Scientist: The surface this minibinder covers on GL18090, from Sophophora, is a largely hydrophobic patch made of strands, loops and a helical stretch.

The target sequence is: MGRQMMCMLQLVEFLCLFLCSAEADRNIRFIAGESRFNREYFDNFSFSIRNDQIFLEMNLRRPLPKGWRARLDFQLRVGNSKSFQSLFSTSVDVCHIVNAAKVNLFKKWYKNMLKYGNFLRQCPLKTGHYYLRGWQFGEGLVPPFITSGSYRLQTYNFYGKYKGKDEDFIMSCTADAIIHQPSSDLASNG

The starting binder is: HRPLTEDEFFDEIRRIIAEGKAAGEDGDVTIMKVFAQIGKFARDNGQSNIDATALFLLVLFFILIS

Co-folded model of the target and the binder:
Amino acid sequence: MGRQMMCMLQLVEFLCLFLCSAEADRNIRFIAGESRFNREYFDNFSFSIRNDQIFLEMNLRRPLPKGWRARLDFQLRVGNSKSFQSLFSTSVDVCHIVNAAKVNLFKKWYKNMLKYGNFLRQCPLKTGHYYLRGWQFGEGLVPPFITSGSYRLQTYNFYGKYKGKDEDFIMSCTADAIIHQPSSDLASNG
Amino acid sequence: HRPLTEDEFFDEIRRIIAEGKAAGEDGDVTIMKVFAQIGKFARDNGQSNIDATALFLLVLFFILIS
């Protein structure tokens, strides 16, 4: 009696998890990635995108203590344009963002990332091996006013002041993605 | 009635989040209310879809650093 009820509850939980995975809307598809790194911090650093999935591997040879900052540049290419235009750029404290994400509105996204590896499971980072393997950021929270197009996110990670004399480069990554506007698809009927 | 200033806009974002927490609201629901407020602010200021995308990214980082 209880085993049959538990099996049904486990099936419902599995279906809910599977449906949540299906709710990970394919509005965002990663298509290309590249990176650079400072060998003073890493023995190895690899960032790539394969089959719409993010793969990140690194061997950190010294800690990344607090004070690690990132400059983020979000870019858009519309229509047949050959170049990306910056929409928004900002500088952030990486560990502040990561630790805030554990408890704020983005907790679901943070927990999703942790399904694919150990990168930023804690911040600051100690020496060691960190990875994300096959991460898809398929999120159905793309607002309808977001323009369909090719997007590029560039990150530049450092200590000190950006482009200052005391700047200490850590690594940089560039990721390209395509966003397809689903509200346009929902308005078009057969 | 005039569009909100930037400071008033972020105060409204803070209020939406605080009310959602107090009510035990699902974070996905609270995020959608924030998105609606971003859209409204962009429309009230005559901003294009590209500008609305930039405002969305700015609000996301505001939430993360709060």
């Amino acid at each position: 009696m209880g085993r049959q009820m538990m099996c049904m509850l486990q099936l419902v939980e599995f279906l809910c998890l599977f449906l949540c995975s299906a709710e990970a809307d394919r509005n965002i598809r990663f298509i290309a990635g590249e990176s650079r790194f400072n060998r003073e911090y890493f023995d190895n650093f690899s960032f790539s995108i394969r089959n719409d999935q993010i793969f990140l591997e690194m061997n950190l040879r010294r800690p990344l203590p607090k004070g690690w900052r990132a400059r983020l540049d979000f870019q858009l290419r519309v229509g047949n344009s050959k170049s990306f235009q910056s929409l928004f750029s900002t500088s952030v404290d990486v560990c502040h963002i990561v630790n805030a994400a554990k408890v704020n509105l983005f907790k679901k996204w943070y927990k999703n990332m942790l399904k694919y590896g150990n990168f930023l499971r804690q911040c600051p980072l100690k020496t060691g091996h960190y990875y994300l393997r096959g991460w898809q950021f398929g999120e159905g929270l793309v607002p309808p006013f977001i323009t369909s197009g090719s997007y590029r996110l560039q990150t530049y990670n450092f200590y000190g002041k950006y482009k200052g004399k005391d700047e200490d480069f850590i690594m940089s990554c560039t990721a390209d993605a395509i966003i397809h506007q689903p509200s346009s698809d929902l308005a078009s009927n057969g | 009635h005039r569009p909100l200033t930037e400071d008033e806009f972020f105060d409204e974002i803070r209020r939406i989040i605080a009310e959602g927490k107090a009510a035990g609201e699902d974070g996905d629901v609270t995020i959608m209310k924030v998105f609606a407020q971003i859209g409204k602010f962009a429309r009230d200021n005559g901003q294009s879809n590209i500008d609305a995308t930039a405002l969305f990214l700015l609000v996301l980082f505001f939430i993360l650093i709060s």

How do the two fit together?

Colleague: The binder's third helix lies across target residues including Phe88, Phe106 and Phe145, while its first two helices meet the target's Leu105. All the structures here are computed, and every statement about binding is a prediction from a modelled interface, not a measurement.

Scientist: What happens with tryptophan in place of the binder's Phe56?

Colleague: That is predicted to weaken binding greatly. Phe56, in the third helix, rests against the target's Pro143, Phe145 and Ile146. The mutant cannot be placed reliably on the target, so its contacts are unknown, but the larger double ring may not fit against that loop.

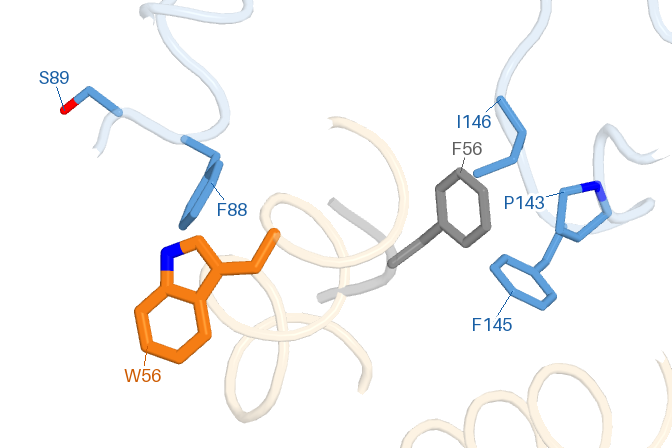
Tryptophan in place of Phe56, overlaid on the earlier pose near target Pro143, Phe145 and Ile146, with the old side chain gray, the new one orange and target residues blue. Dashes in these pictures mark polar contacts in a single prediction; the discussion ignores those that don't recur across predictions.

Scientist: And isoleucine in place of Leu64?

Colleague: Predicted binding weakens. Near the end of the third helix, Leu64 touches the target's Ile97 and Phe106, whereas the mutant's position is uncertain. Isoleucine is just as large and oily but branches closer to the backbone, which suggests that shape matters here.

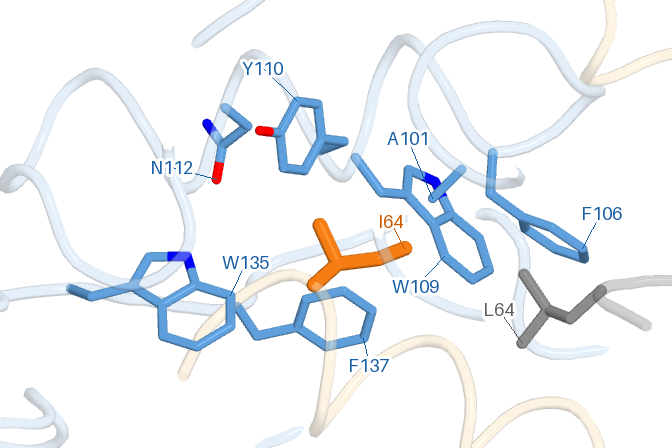
Isoleucine in place of Leu64, overlaid on the earlier pose near target Ala101, Phe106 and Trp109.

Scientist: What about proline in place of Leu57?

Colleague: Binding is expected to weaken sharply. Leu57 reaches from the middle of the third helix to the target's Phe74 and Phe88. No dependable arrangement emerges for the mutant. Proline lacks the backbone hydrogen that a helix needs, so it probably distorts this one.

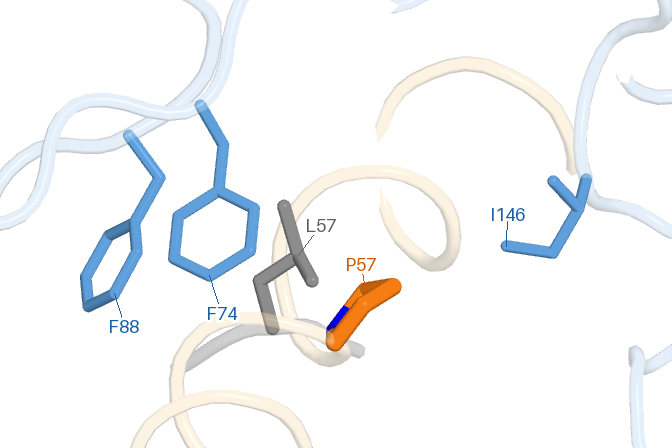
Proline in place of Leu57, overlaid on the earlier pose near target Phe74, Phe88 and Ile146.

Scientist: How does phenylalanine in place of Asn49 fare?

Colleague: It greatly weakens predicted binding. Asn49, early in the third helix, only grazes the target's Phe145 and Thr147, and the mutant has no trustworthy placement. Such light contacts do not explain so large a loss, though there may be no room for a ring.

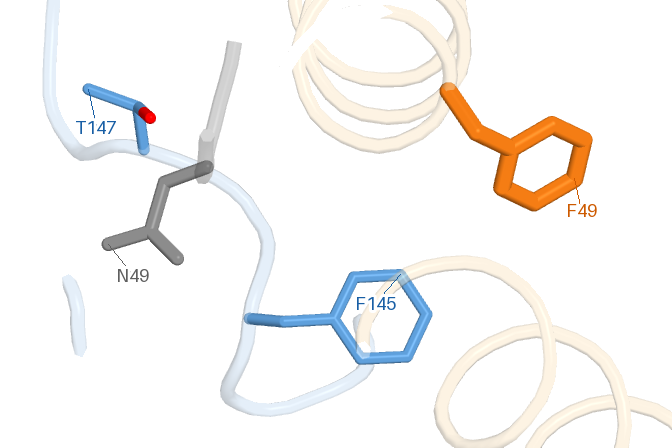
Phenylalanine in place of Asn49, overlaid on the earlier pose near target Phe145 and Thr147.

Scientist: What does arginine in place of Leu64 do?

Colleague: It is predicted to weaken binding, so the starting design remains the running best. Where this mutant sits is unclear, but a charged side chain is plausibly a poor substitute for leucine against the target's nonpolar Ile97 and Phe106.

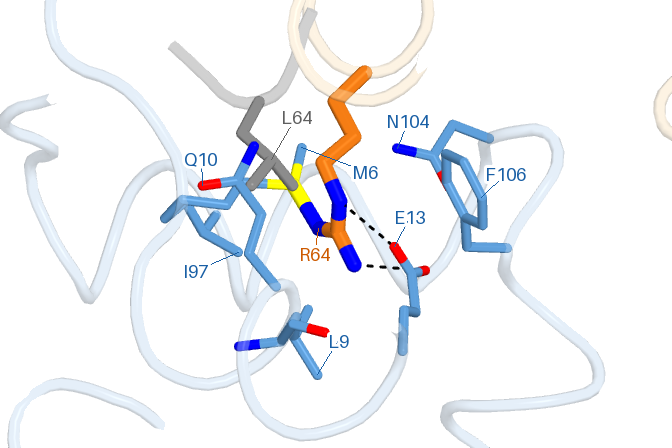
Arginine in place of Leu64, with target residues including Ile97, Asn104 and Phe106.

Scientist: And glutamate in place of Ile65?

Colleague: Modelled binding strengthens greatly, and this mutant becomes the running best. Either residue, at the tip of the third helix, makes a backbone hydrogen bond to the target's His96, so that contact does not explain the gain. Elsewhere, the binder's Asp26 gains a salt bridge with the target's Lys108, which may contribute.

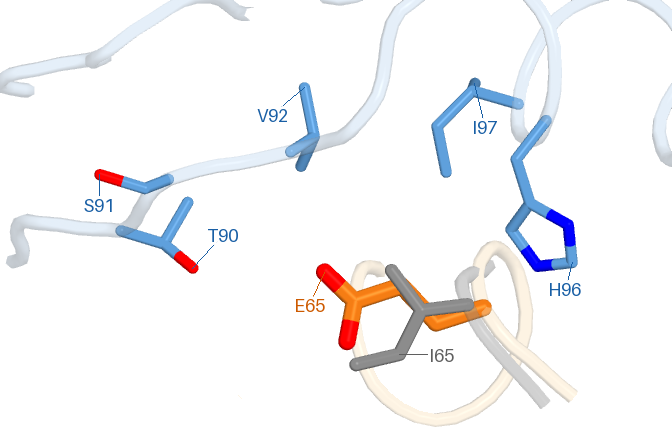
Glutamate in place of Ile65, with target Val92, His96 and Ile97.

Scientist: With Glu65 kept, what about tryptophan in place of Leu57?

Colleague: The prediction is weaker binding. In the running best, Leu57 meets the target's Glu13, Phe74, Leu87 and Phe88. Tryptophan keeps both phenylalanines but trades the other two for the target's Phe14 and Phe18. Leucine seems to fit this spot better, even though tryptophan finds more aromatic neighbours.

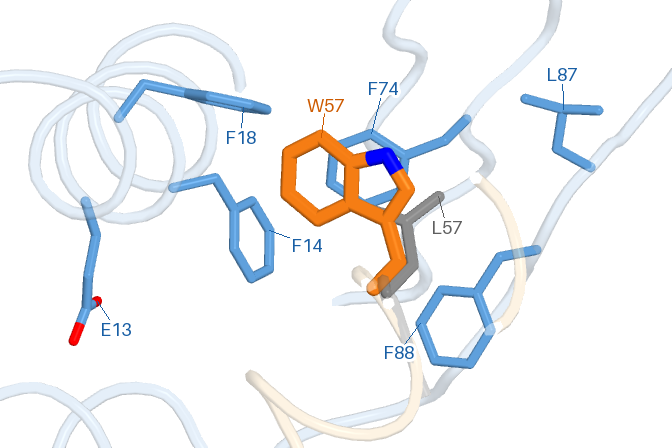
Tryptophan in place of Leu57, with target Phe14, Phe18, Phe74 and Phe88.

Scientist: Suppose we combine alanine in place of Leu58, tyrosine in place of Phe61 and arginine in place of Glu65?

Colleague: Together they are predicted to weaken binding. Ala58 still touches the target's Phe88. Tyr61 adds hydrogen bonds to the target's Thr90 and the backbone of Ser91, but loses its contacts with Leu9 and Phe74. Arg65 gives up the bond to the target's His96. The new bonds apparently do not offset the losses, though no single change can be blamed.

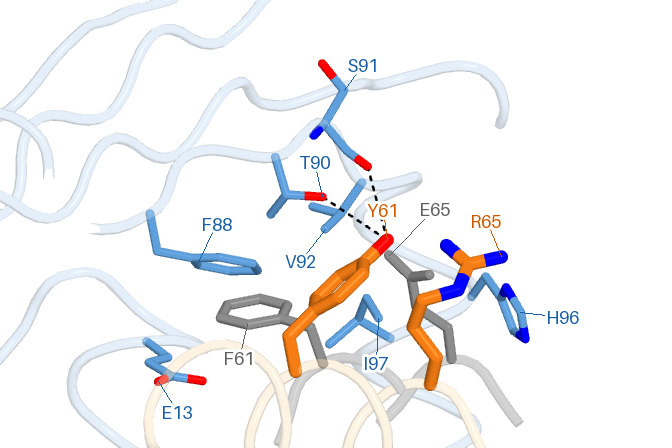
Tyrosine in place of Phe61 and arginine in place of Glu65, with target Thr90, Ser91 and His96.

Scientist: What comes of lysine in place of Ala54?

Colleague: It strengthens predicted binding and joins Glu65 in the running best. This third-helix position lies against the target's Leu87 before and after, so the contacts give no clear reason. Lysine's long carbon chain might cover the leucine more fully while its charge stays in water.

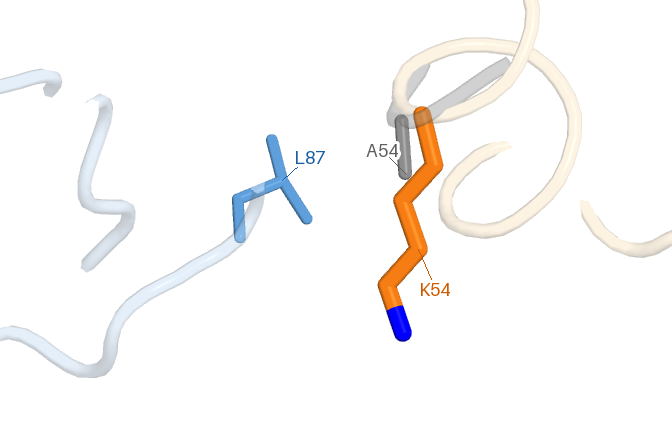
Lysine in place of Ala54, with target Leu87.

Scientist: And next door, methionine in place of Thr53?

Colleague: Binding is computed to weaken. Thr53 touches the target's Leu87 and Ile146 and hydrogen bonds to the backbone of its Thr147. Methionine reaches further, to the target's Phe145 and Tyr151, but loses that bond, and the binder's Ile50 stops resting on Thr147. A small polar side chain seems better suited here.

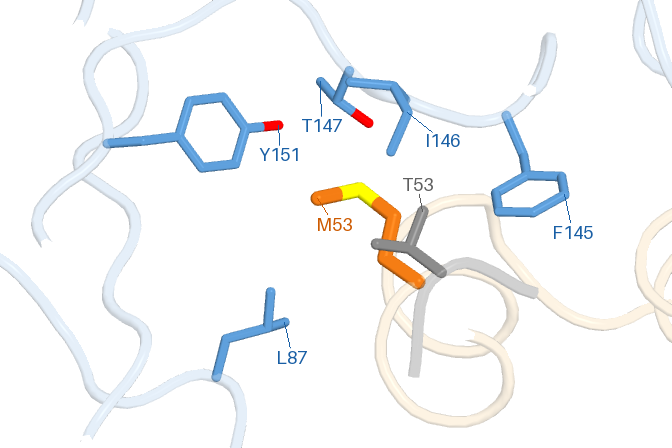
Methionine in place of Thr53, with target Leu87, Ile146, Thr147 and Tyr151.

Scientist: How about valine in place of Ile17, phenylalanine in place of Ile31 and leucine in place of Phe56?

Colleague: Predicted binding is about the same, so the running best stands. Val17, in the first helix, now only brushes the target's Leu105. Phe31, in the second, keeps the target's Leu105, Phe106 and Trp109 as partners. Leu56 holds the target's Pro143 and Phe145 but loses Ile146. Elsewhere, the binder's Ile50 gains the target's Leu76 and the binder's Thr53 loses its hydrogen bond, so gains and losses may cancel.

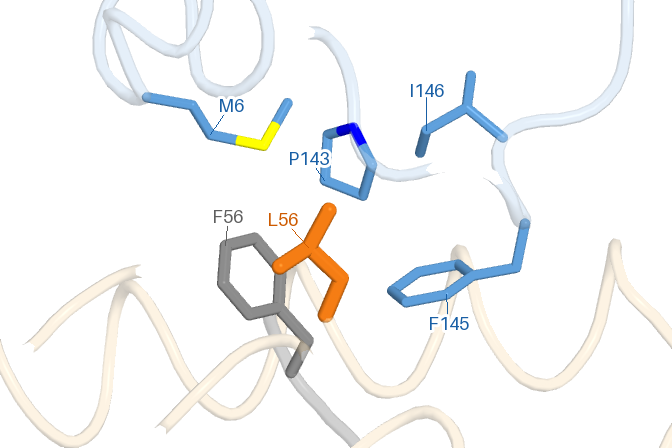
Leucine in place of Phe56, with target Pro143, Phe145 and Ile146.

Scientist: What of glutamate in place of Lys21, tryptophan in place of Ile31 and arginine in place of Leu58?

Colleague: They leave modelled binding essentially unchanged and are not kept. Position 21 has no lasting contact with the target either way, and Arg58 lies against the target's Phe88 as leucine does. Trp31 adds a hydrogen bond to the backbone of the target's Leu105 but loses Trp109, perhaps an even trade.

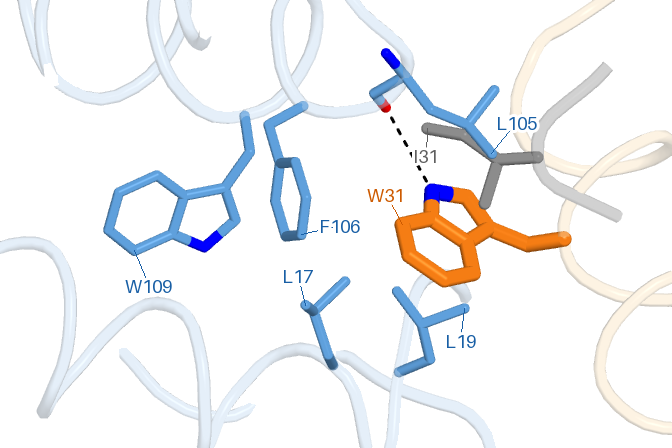
Tryptophan in place of Ile31, with target Leu105, Phe106 and Trp109.

Scientist: And valine in place of Ile17 by itself?

Colleague: No real difference in binding is predicted, and the running best stays. Valine still reaches the target's Leu105, although the binder's Thr30 no longer does. Isoleucine's extra carbon appears to matter little.

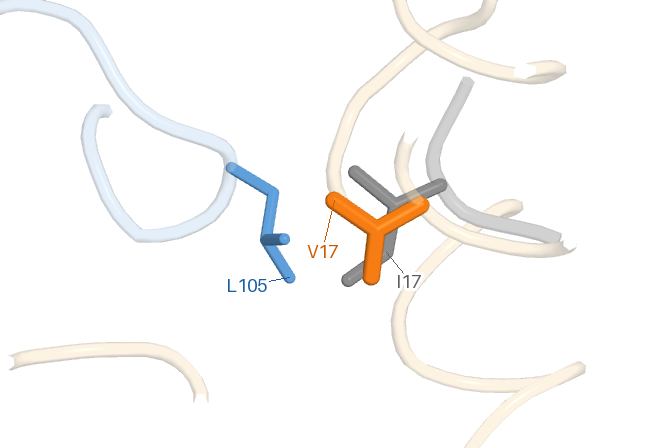
Valine in place of Ile17, with target Leu105.

Scientist: What happens with phenylalanine in place of Met32, leucine in place of Ile50 and valine in place of Leu64?

Colleague: This set is expected to weaken binding. Phe32, in the second helix, loses methionine's contact with the target's Leu141. Leu50 only skims the target's Thr147, where isoleucine packs and makes a backbone hydrogen bond. Val64 keeps the target's Ile97 and Phe106 with a shorter side chain. Any of the three could contribute.

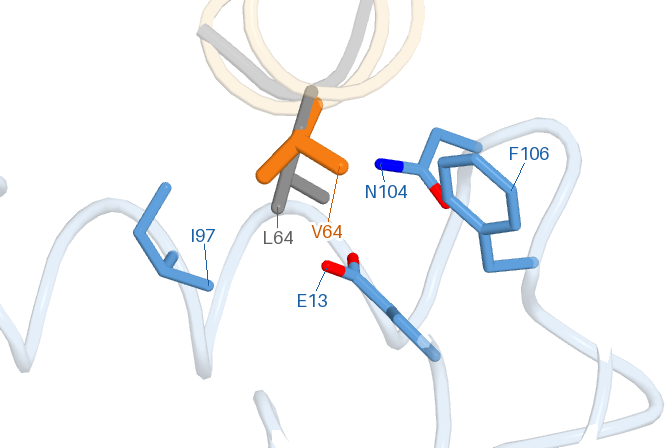
Valine in place of Leu64, with target Ile97, Asn104 and Phe106.

Scientist: How about valine in place of Ile17, aspartate in place of Gly27 and tryptophan in place of Ile31?

Colleague: The combination is predicted to strengthen binding, and all three enter the running best. Gly27, in the second helix, hardly reaches the target's Leu105, whereas aspartate rests on it and forms a salt bridge with the target's Lys107. Trp31 hydrogen bonds to that leucine's backbone, Val17 eases away from it, and the binder's Leu64 gains a backbone hydrogen bond to the target's Asn104. Since Val17 and Trp31 each appear in neutral mutants, Asp27 is a plausible contributor, but it is never tested alone.

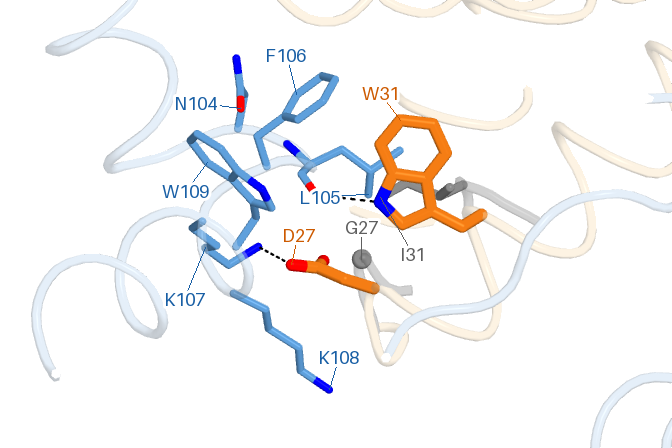
Tryptophan in place of Ile31 and aspartate in place of Gly27, with target Leu105, Phe106 and Lys107.

Scientist: And tryptophan in place of Asp27, histidine in place of Ile63 and threonine in place of Leu64?

Colleague: Predicted binding weakens severely. Trp27 lies against the target's Leu105 and Lys108 but cannot form the salt bridge to Lys107. His63 loses isoleucine's hold on the target's Leu105 and Phe106, and Thr64 exchanges the target's Ile97, Asn104 and Phe106 for Leu105. The binder's Asp26 salt bridge and Thr53 hydrogen bond also disappear. Losing charge pairs and hydrophobic packing together probably outweighs the contacts gained elsewhere.

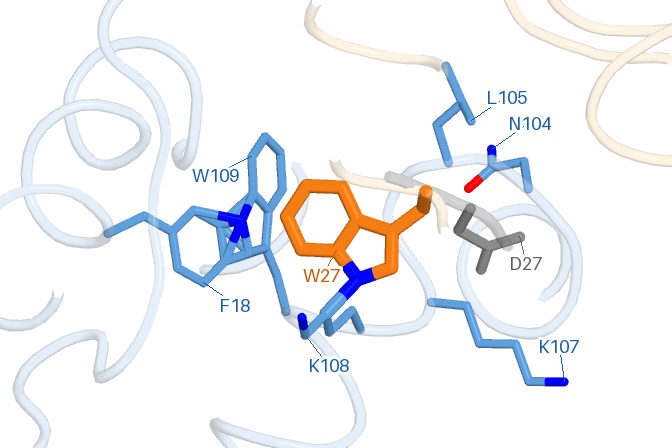
Tryptophan in place of Asp27, with target Leu105, Lys107 and Lys108.

Scientist: Which design ranks highest overall?

Colleague: The one carrying Val17, Asp27, Trp31, Lys54 and Glu65, which is predicted to bind far more strongly than the start, with a confidently modelled interface.

Its sequence is: HRPLTEDEFFDEIRRIVAEGKAAGEDDDVTWMKVFAQIGKFARDNGQSNIDATKLFLLVLFFILES

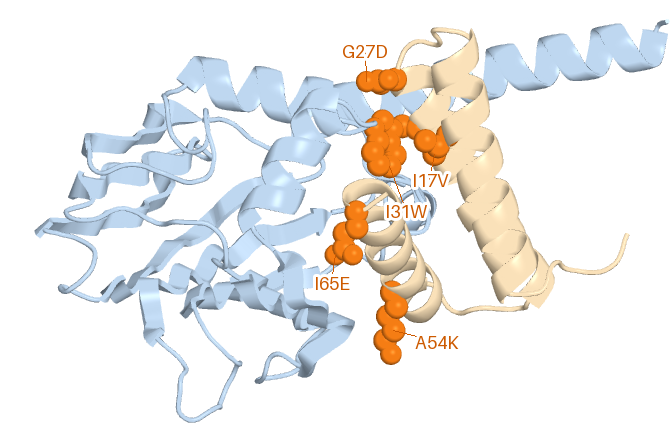
The whole final complex, with the target pale blue, the binder pale orange and side chains that differ from the start as orange spheres.

Scientist: So what does this target want from a binder?

Colleague: The predictions favor an intact third helix with a closely fitting hydrophobic face. The binder's Phe56 covers the target's Pro143, Phe145 and Ile146, its Leu57 and Phe61 cover the target's Phe74 and Phe88, and its Leu60, Ile63 and Leu64 gather around the target's Phe106. Threonine suits binder position 53, where it can bond to the target's backbone.

Around that core, they favor glutamate at binder position 65 and lysine at 54. The best design also sets Asp26, Asp27 and Asp28 opposite the target's Lys107 and Lys108, and Trp31 against the target's Leu105, though position 31 appears to accept several hydrophobic side chains.

They argue against proline at binder position 57, tryptophan at 56 or 57, phenylalanine at 49, methionine at 53, and isoleucine or arginine at 64. On this surface, fit appears to count for more than bulk.